Biochemist: Our target is the J domain of the chaperone protein DnaJ from Rickettsia conorii, and the binder is a 94-residue minibinder.

Target sequence: NYYQILGVSKTASQADLKKAYLKLAKQYHPDTTDAKDAEKKFKEINAAYDVLKDEQKRAAYDRLG

Starting binder sequence: SDEDEDDFYLRISMPIKGSKERLRMEMSFKDGKITIEFGKNKKYGEELFKKVKKITPKATLDKKTNTITVEKPTEKVVDAVFNAYFSIVSEAIN

Where do they meet?

Structural biologist: The target's site is mostly helical. Its Tyr21, Leu22, Phe42 and Tyr49 offer hydrophobic surface among the polar Lys18, Glu39, Lys43, Asn46, Asp50 and Lys53, and a loop adds His29. The binder mainly uses its first strand and second helix. All structures and outcomes here are computed predictions, untested by experiment. Each design is compared with its parent, the best one so far.

Biochemist: The binder's Ile93, in the second helix, rests against target Phe42. Where does Ile93His stand relative to the parent?

Structural biologist: Far behind in predicted binding. No reliable bound arrangement emerges, so I can only infer that a polar imidazole is a poor substitute for a hydrocarbon beside that phenyl ring.

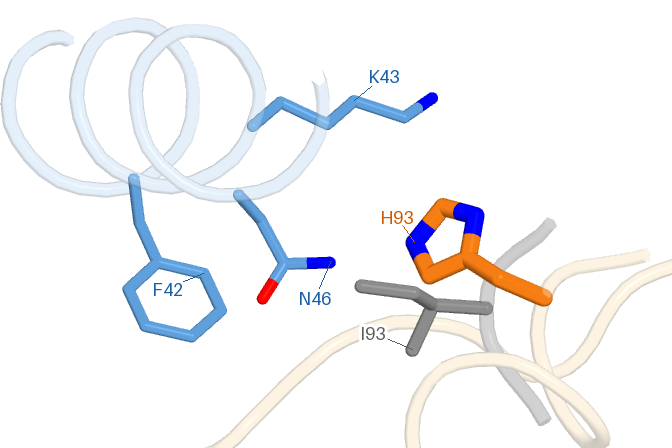
Ile93His is overlaid on the parent's pose, with the old side chain gray, the new one orange, and target Phe42, Lys43 and Asn46 blue. Each close-up shows one of several predicted models, with close polar atoms joined by dashes; some don't hold up in repeat predictions, and the text doesn't count them.

Biochemist: Arg11, on the binder's first strand, touches target His29 and forms a salt bridge with target Asp31. Does Arg11Gln compromise binding?

Structural biologist: No, it is predicted to match the parent. Glutamine gives up the salt bridge but lies against target His29 and hydrogen-bonds to it, which may compensate.

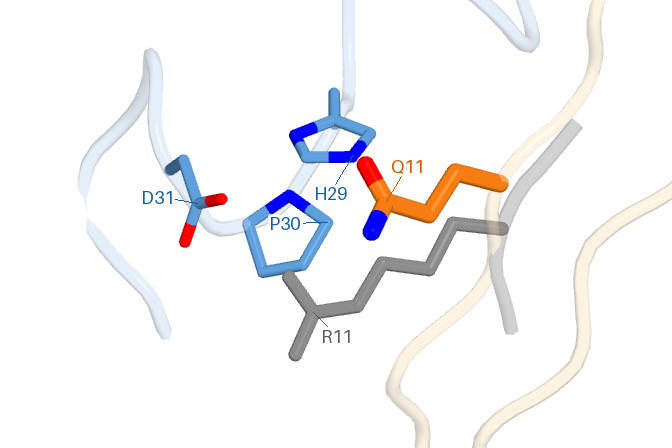
Arg11Gln is shown with target His29, Pro30 and Asp31.

Biochemist: Would reversing that arginine's charge with Arg11Glu improve our hit?

Structural biologist: No, it is a lateral change in the predictions. Glutamate still touches target His29. Since even an acid is tolerated, the bridge to target Asp31 probably contributes little.

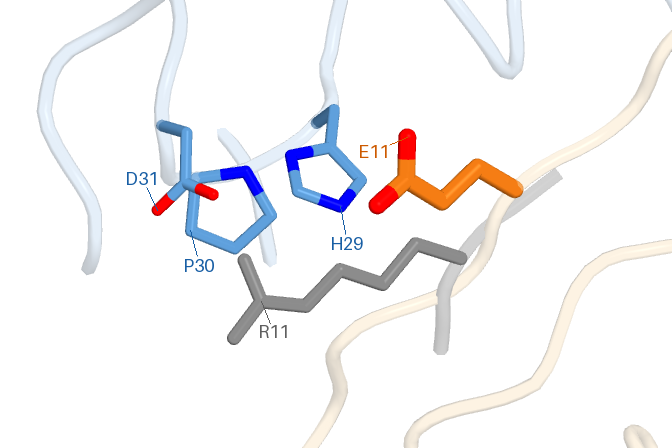
Arg11Glu is shown beside target His29, Pro30 and Asp31.

Biochemist: Arg11Asp+Arg22Lys also changes a second-strand arginine that pairs with target Glu39. Could it weaken the interaction?

Structural biologist: Unlikely; predicted binding stays similar. Binder Asp11 contacts target His29 and makes a backbone hydrogen bond with it, while binder Leu10 gains target Ala25. The new lysine finds no lasting partner, so both salt bridges seem dispensable in this setting.

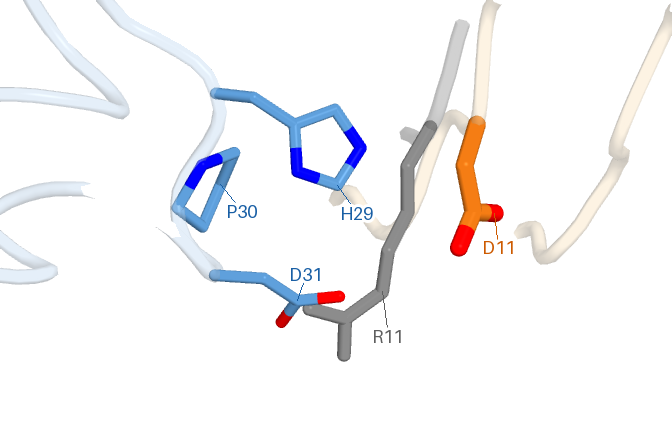
Arg11Asp is shown with target His29, Pro30 and Asp31.

Biochemist: Phe86, in the binder's second helix, touches target Tyr21, Asn46, Tyr49, Asp50 and Lys53. Where does Phe86Asp+Ile93Val stand, with the isoleucine on target Phe42 changed too?

Structural biologist: Far behind the parent, with no dependable predicted pose. Burying a carboxylate near target Asp50 could be costly, and valine may fall short of target Phe42, but I cannot separate the two effects.

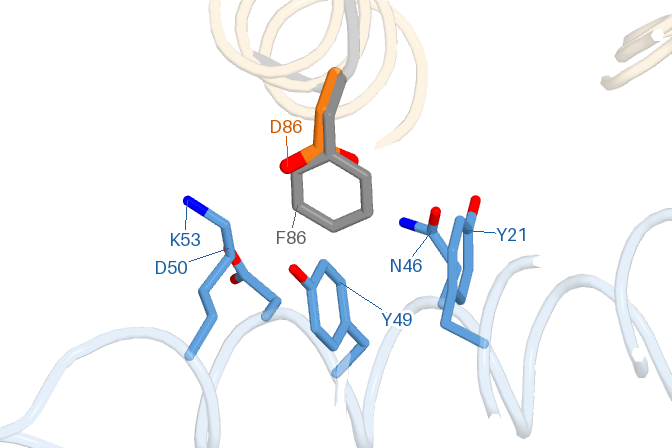
Phe86Asp is overlaid on the parent's pose near target Tyr21, Asn46, Tyr49, Asp50 and Lys53.

Biochemist: Back at the arginine beside target His29 and Asp31, does Arg11Phe compromise binding?

Structural biologist: No, computed binding matches the parent's. The ring leans on target His29, which apparently accepts very different neighbours. The starting design remains the parent.

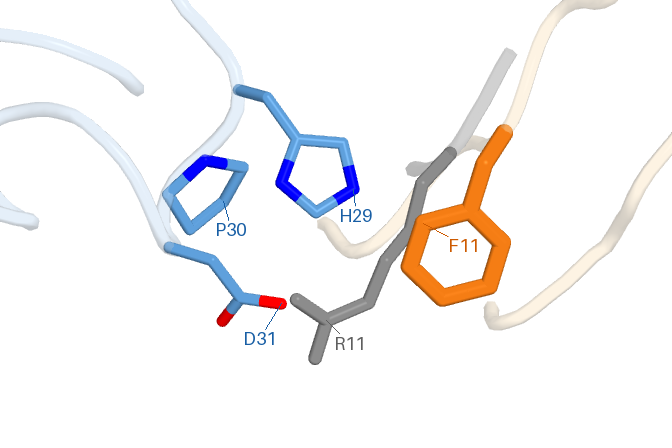
Arg11Phe is shown near target His29, Pro30 and Asp31.

Biochemist: Phe86Leu+Ser90Asn replaces the ring against the target's two tyrosines and, one helical turn along, a serine hydrogen-bonded to target Asn46. Would that improve our hit?

Structural biologist: Yes, it is a predicted improvement and becomes the parent. Leucine keeps target Tyr21 and Tyr49, and asparagine keeps the hydrogen bond. Binder Leu10, Asn83 and Ile93 gain contacts with target Tyr21, Lys53 and Lys43, respectively. A smaller residue at 86 may let the helix settle closer, though neither mutation can take sole credit.

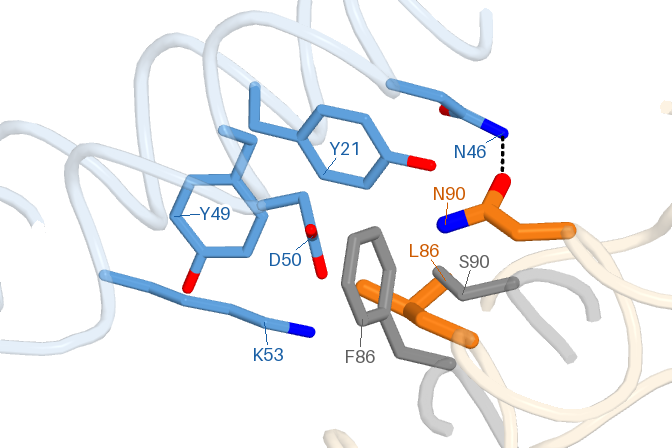
Phe86Leu+Ser90Asn is shown with target Tyr21, Asn46, Tyr49, Asp50 and Lys53.

Biochemist: The binder's first-strand Met14 lies against target Glu39, Phe42 and Lys43, while its loop residue Lys17 has no stable contact. Could Met14Leu+Lys17Arg weaken the interaction?

Structural biologist: Yes, it is expected to. Leucine touches target Pro30 and Phe42, and the new arginine sits near the like charge of target Lys43. Binder Leu10 also loses target Tyr21, and binder Arg22 its salt bridge. Either leucine's shorter reach or charge repulsion could be responsible.

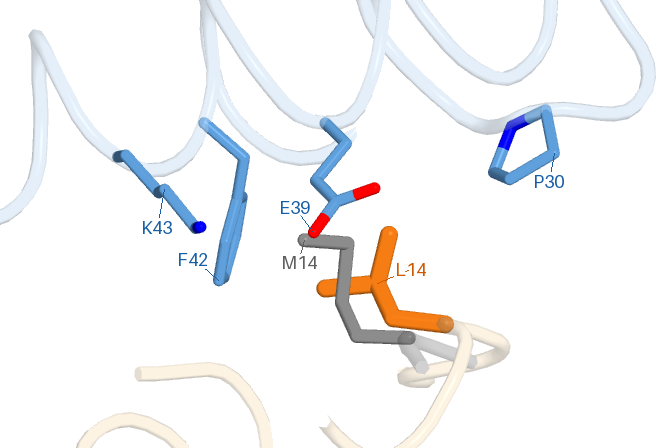
Met14Leu is shown among target Pro30, Glu39, Phe42 and Lys43.

Biochemist: Binder Ile93 now touches target Phe42 and Lys43, with a backbone hydrogen bond to the latter. Where does Ile93Gln stand?

Structural biologist: Far behind the parent in predicted binding. Glutamine touches only target Lys43. Binder Met14 loses target Glu39 and Lys43, and binder Arg22 its salt bridge, although binder Tyr9 and Leu10 pick up target Lys26 and Ala25. As with histidine, a polar group seems unable to hold this end against target Phe42.

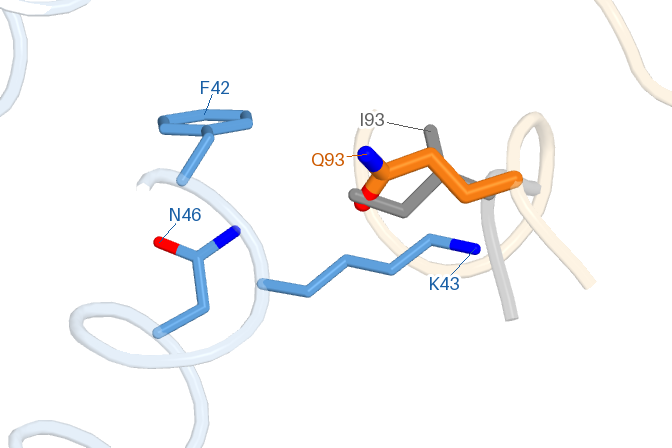
Ile93Gln is shown with target Phe42, Lys43 and Asn46.

Biochemist: The binder's first-strand Phe8 and second-helix Phe82 both contact target Lys18 and Leu22, and Phe82 also reaches target Tyr21 and Tyr49. Does Phe8Tyr+Phe82Asp compromise binding?

Structural biologist: Yes, severely in the predictions, leaving no trustworthy pose. I suspect the charge replacing a ring on that hydrophobic patch, but the added hydroxyl at position 8 may contribute.

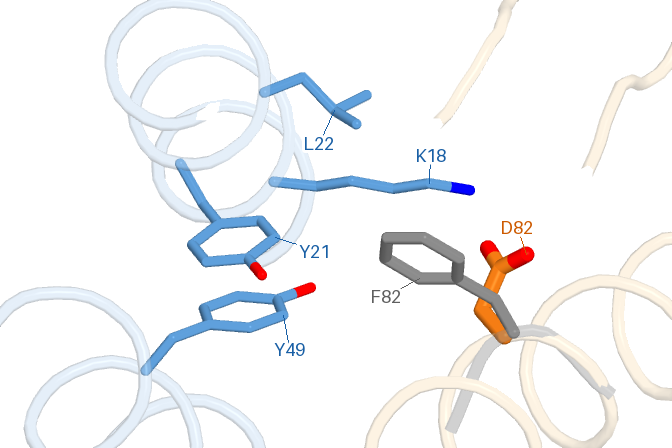
Phe82Asp is overlaid on the parent's pose beside target Lys18, Tyr21, Leu22 and Tyr49.

Biochemist: Asn83, in the binder's second helix, touches and hydrogen-bonds to target Lys53. Would Asn83Asp improve our hit?

Structural biologist: No, it is modelled as a sideways move. Aspartate forms a salt bridge with that lysine, but the cost of taking water away from the charges may cancel the gain.

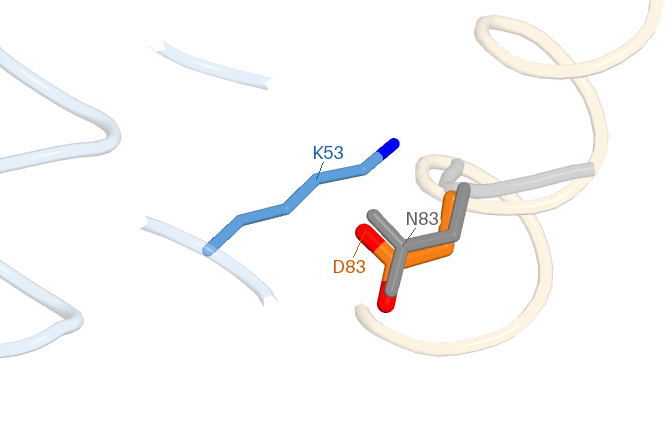
Asn83Asp is shown with target Lys53.

Biochemist: Tyr9, on the binder's first strand, rests on target Lys26. Could Tyr9Phe weaken the interaction?

Structural biologist: Unlikely; it is predicted to stay similar. Phenylalanine holds no persistent target contact, suggesting that the tyrosine's contact matters little.

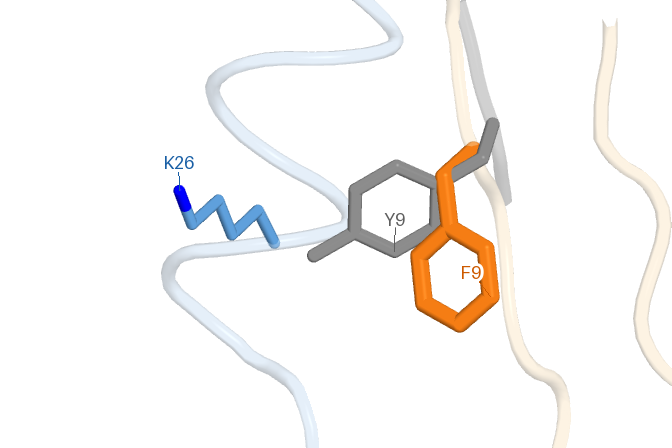
Tyr9Phe is shown with target Lys26.

Biochemist: In this parent, binder Arg11 has a backbone hydrogen bond to target His29 and its bridge to target Asp31, while binder Asn90 bonds to target Asn46. Where does Arg11Lys+Asn90Glu stand?

Structural biologist: Behind the parent, by prediction. Lysine keeps only the backbone bond, and glutamate touches and still hydrogen-bonds to target Asn46. Given position 11's earlier tolerance, I suspect the new acid, perhaps because target Asp50 is nearby, but the pair does not isolate it.

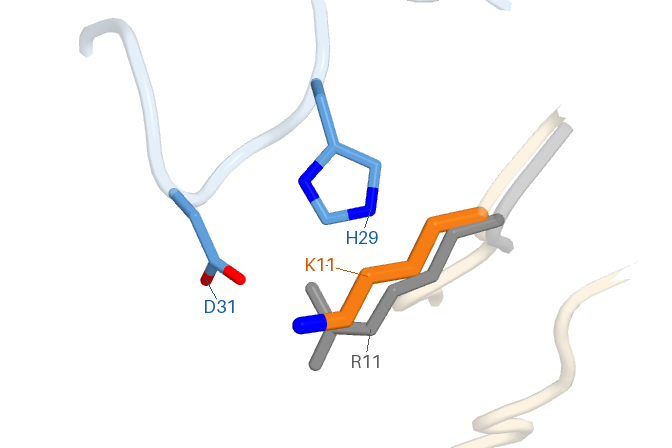
Arg11Lys is shown with target His29 and Asp31.

Biochemist: Does Arg11Pro, replacing that same arginine on its own, compromise binding?

Structural biologist: No, predicted binding improves, and this becomes the parent. Proline simply sits against target His29, without the hydrogen bond or salt bridge. The contacts do not explain the gain; its ring may hold the backbone in a shape that suits the target's loop.

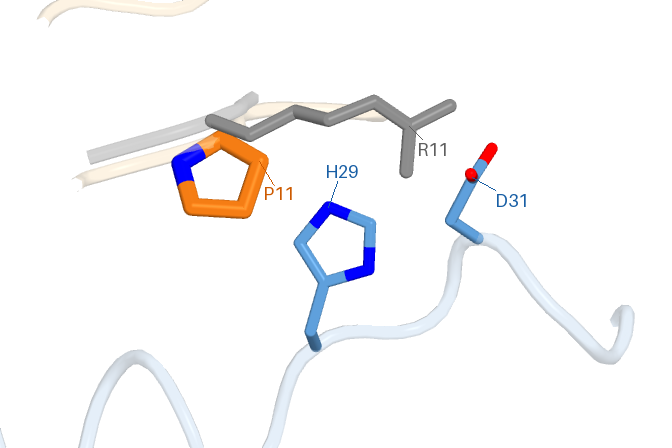
Arg11Pro is shown beside target His29 and Asp31.

Biochemist: Met14Leu+Phe82Tyr changes the methionine on target Glu39, Phe42 and Lys43, and the ring on target Lys18, Tyr21, Leu22 and Tyr49. Would it improve our hit?

Structural biologist: No, it is a large predicted setback, with no convincing bound arrangement. Tyrosine may bury a hydroxyl without a partner. However, Met14Leu also appears in an earlier design that falls behind, so either could be at fault.

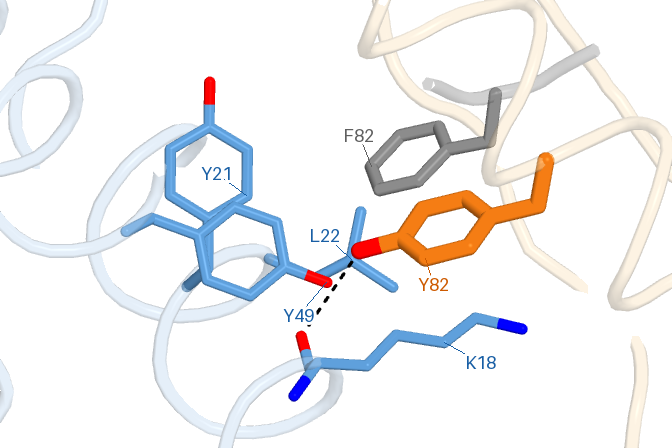
Phe82Tyr is shown with target Lys18, Tyr21, Leu22 and Tyr49.

Biochemist: Binder Pro11 touches target His29, and binder Asn83 touches target Lys53. Could Pro11Phe+Asn83Asp weaken the interaction?

Structural biologist: Yes, it is predicted to, although both contacts persist and aspartate adds a salt bridge to the lysine. Asn83Asp alone is neutral in an earlier parent, so losing proline is the likelier cause.

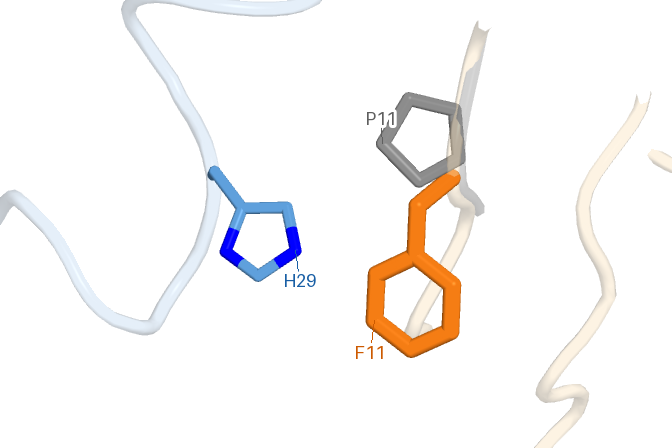
Pro11Phe is shown with target His29.

Biochemist: Binder Leu86 lies against target Tyr21 and Tyr49. Where does Leu86Thr stand?

Structural biologist: Ahead of the parent in predicted binding, so it is kept. Threonine retains both tyrosines and hydrogen-bonds to target Lys53, which also gains a bond with binder Ser87 and a backbone bond with binder Asn83. Binder Asn90 trades its hydrogen bond to target Asn46 for packing, and binder Ile93 loses its backbone bond to target Lys43. A methyl plus a hydroxyl probably suits this border between aromatic and charged surface.

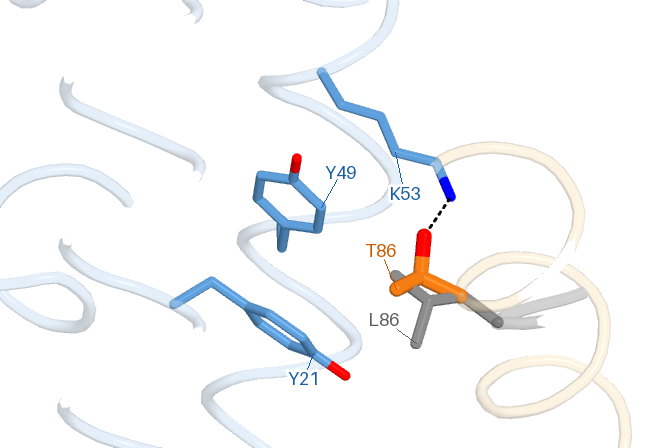
Leu86Thr is shown with target Tyr21, Tyr49 and Lys53.

Biochemist: Which design is best overall?

Structural biologist: That one. It differs from the start by Arg11Pro+Phe86Thr+Ser90Asn, ranks far above it in predicted binding, and has a confidently modelled interface.

Final sequence: SDEDEDDFYLPISMPIKGSKERLRMEMSFKDGKITIEFGKNKKYGEELFKKVKKITPKATLDKKTNTITVEKPTEKVVDAVFNAYTSIVNEAIN

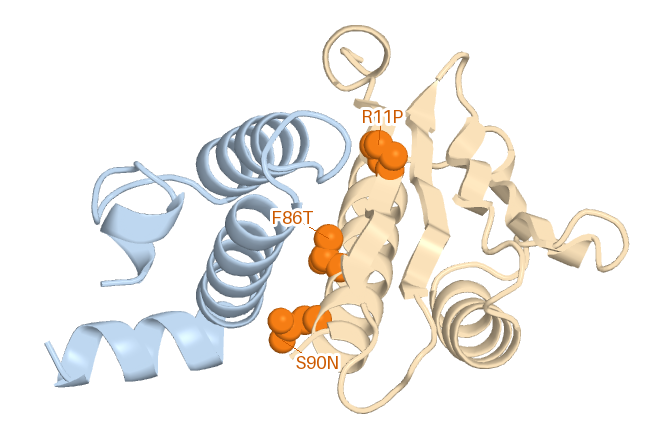
The whole complex shows the target in pale blue and the binder in pale orange, with Arg11Pro+Phe86Thr+Ser90Asn as orange spheres.

Biochemist: So what does this target want from a binder?

Structural biologist: The predictions favor hydrophobic cover on two patches. Binder Phe8, Leu10 and Phe82 cover the area around target Tyr21 and Leu22, while binder Ile12, Met14 and Ile93 gather on target Phe42. The evidence is clearest for Ile93, since Phe8, Met14 and Phe82 change only in pairs, and Leu10 and Ile12 never change.

Around those patches, they favor proline at binder position 11 against target His29, a small, partly polar threonine at 86 that reaches target Lys53, and, less certainly, a neutral asparagine at 90 by target Asn46. They argue against polar replacements at 93 and, from paired mutations, against acids at 82, 86 or 90, tyrosine at 82 and leucine at 14. Salt bridges from binder positions 11, 22 and 83 appear to add little compared with a close nonpolar fit.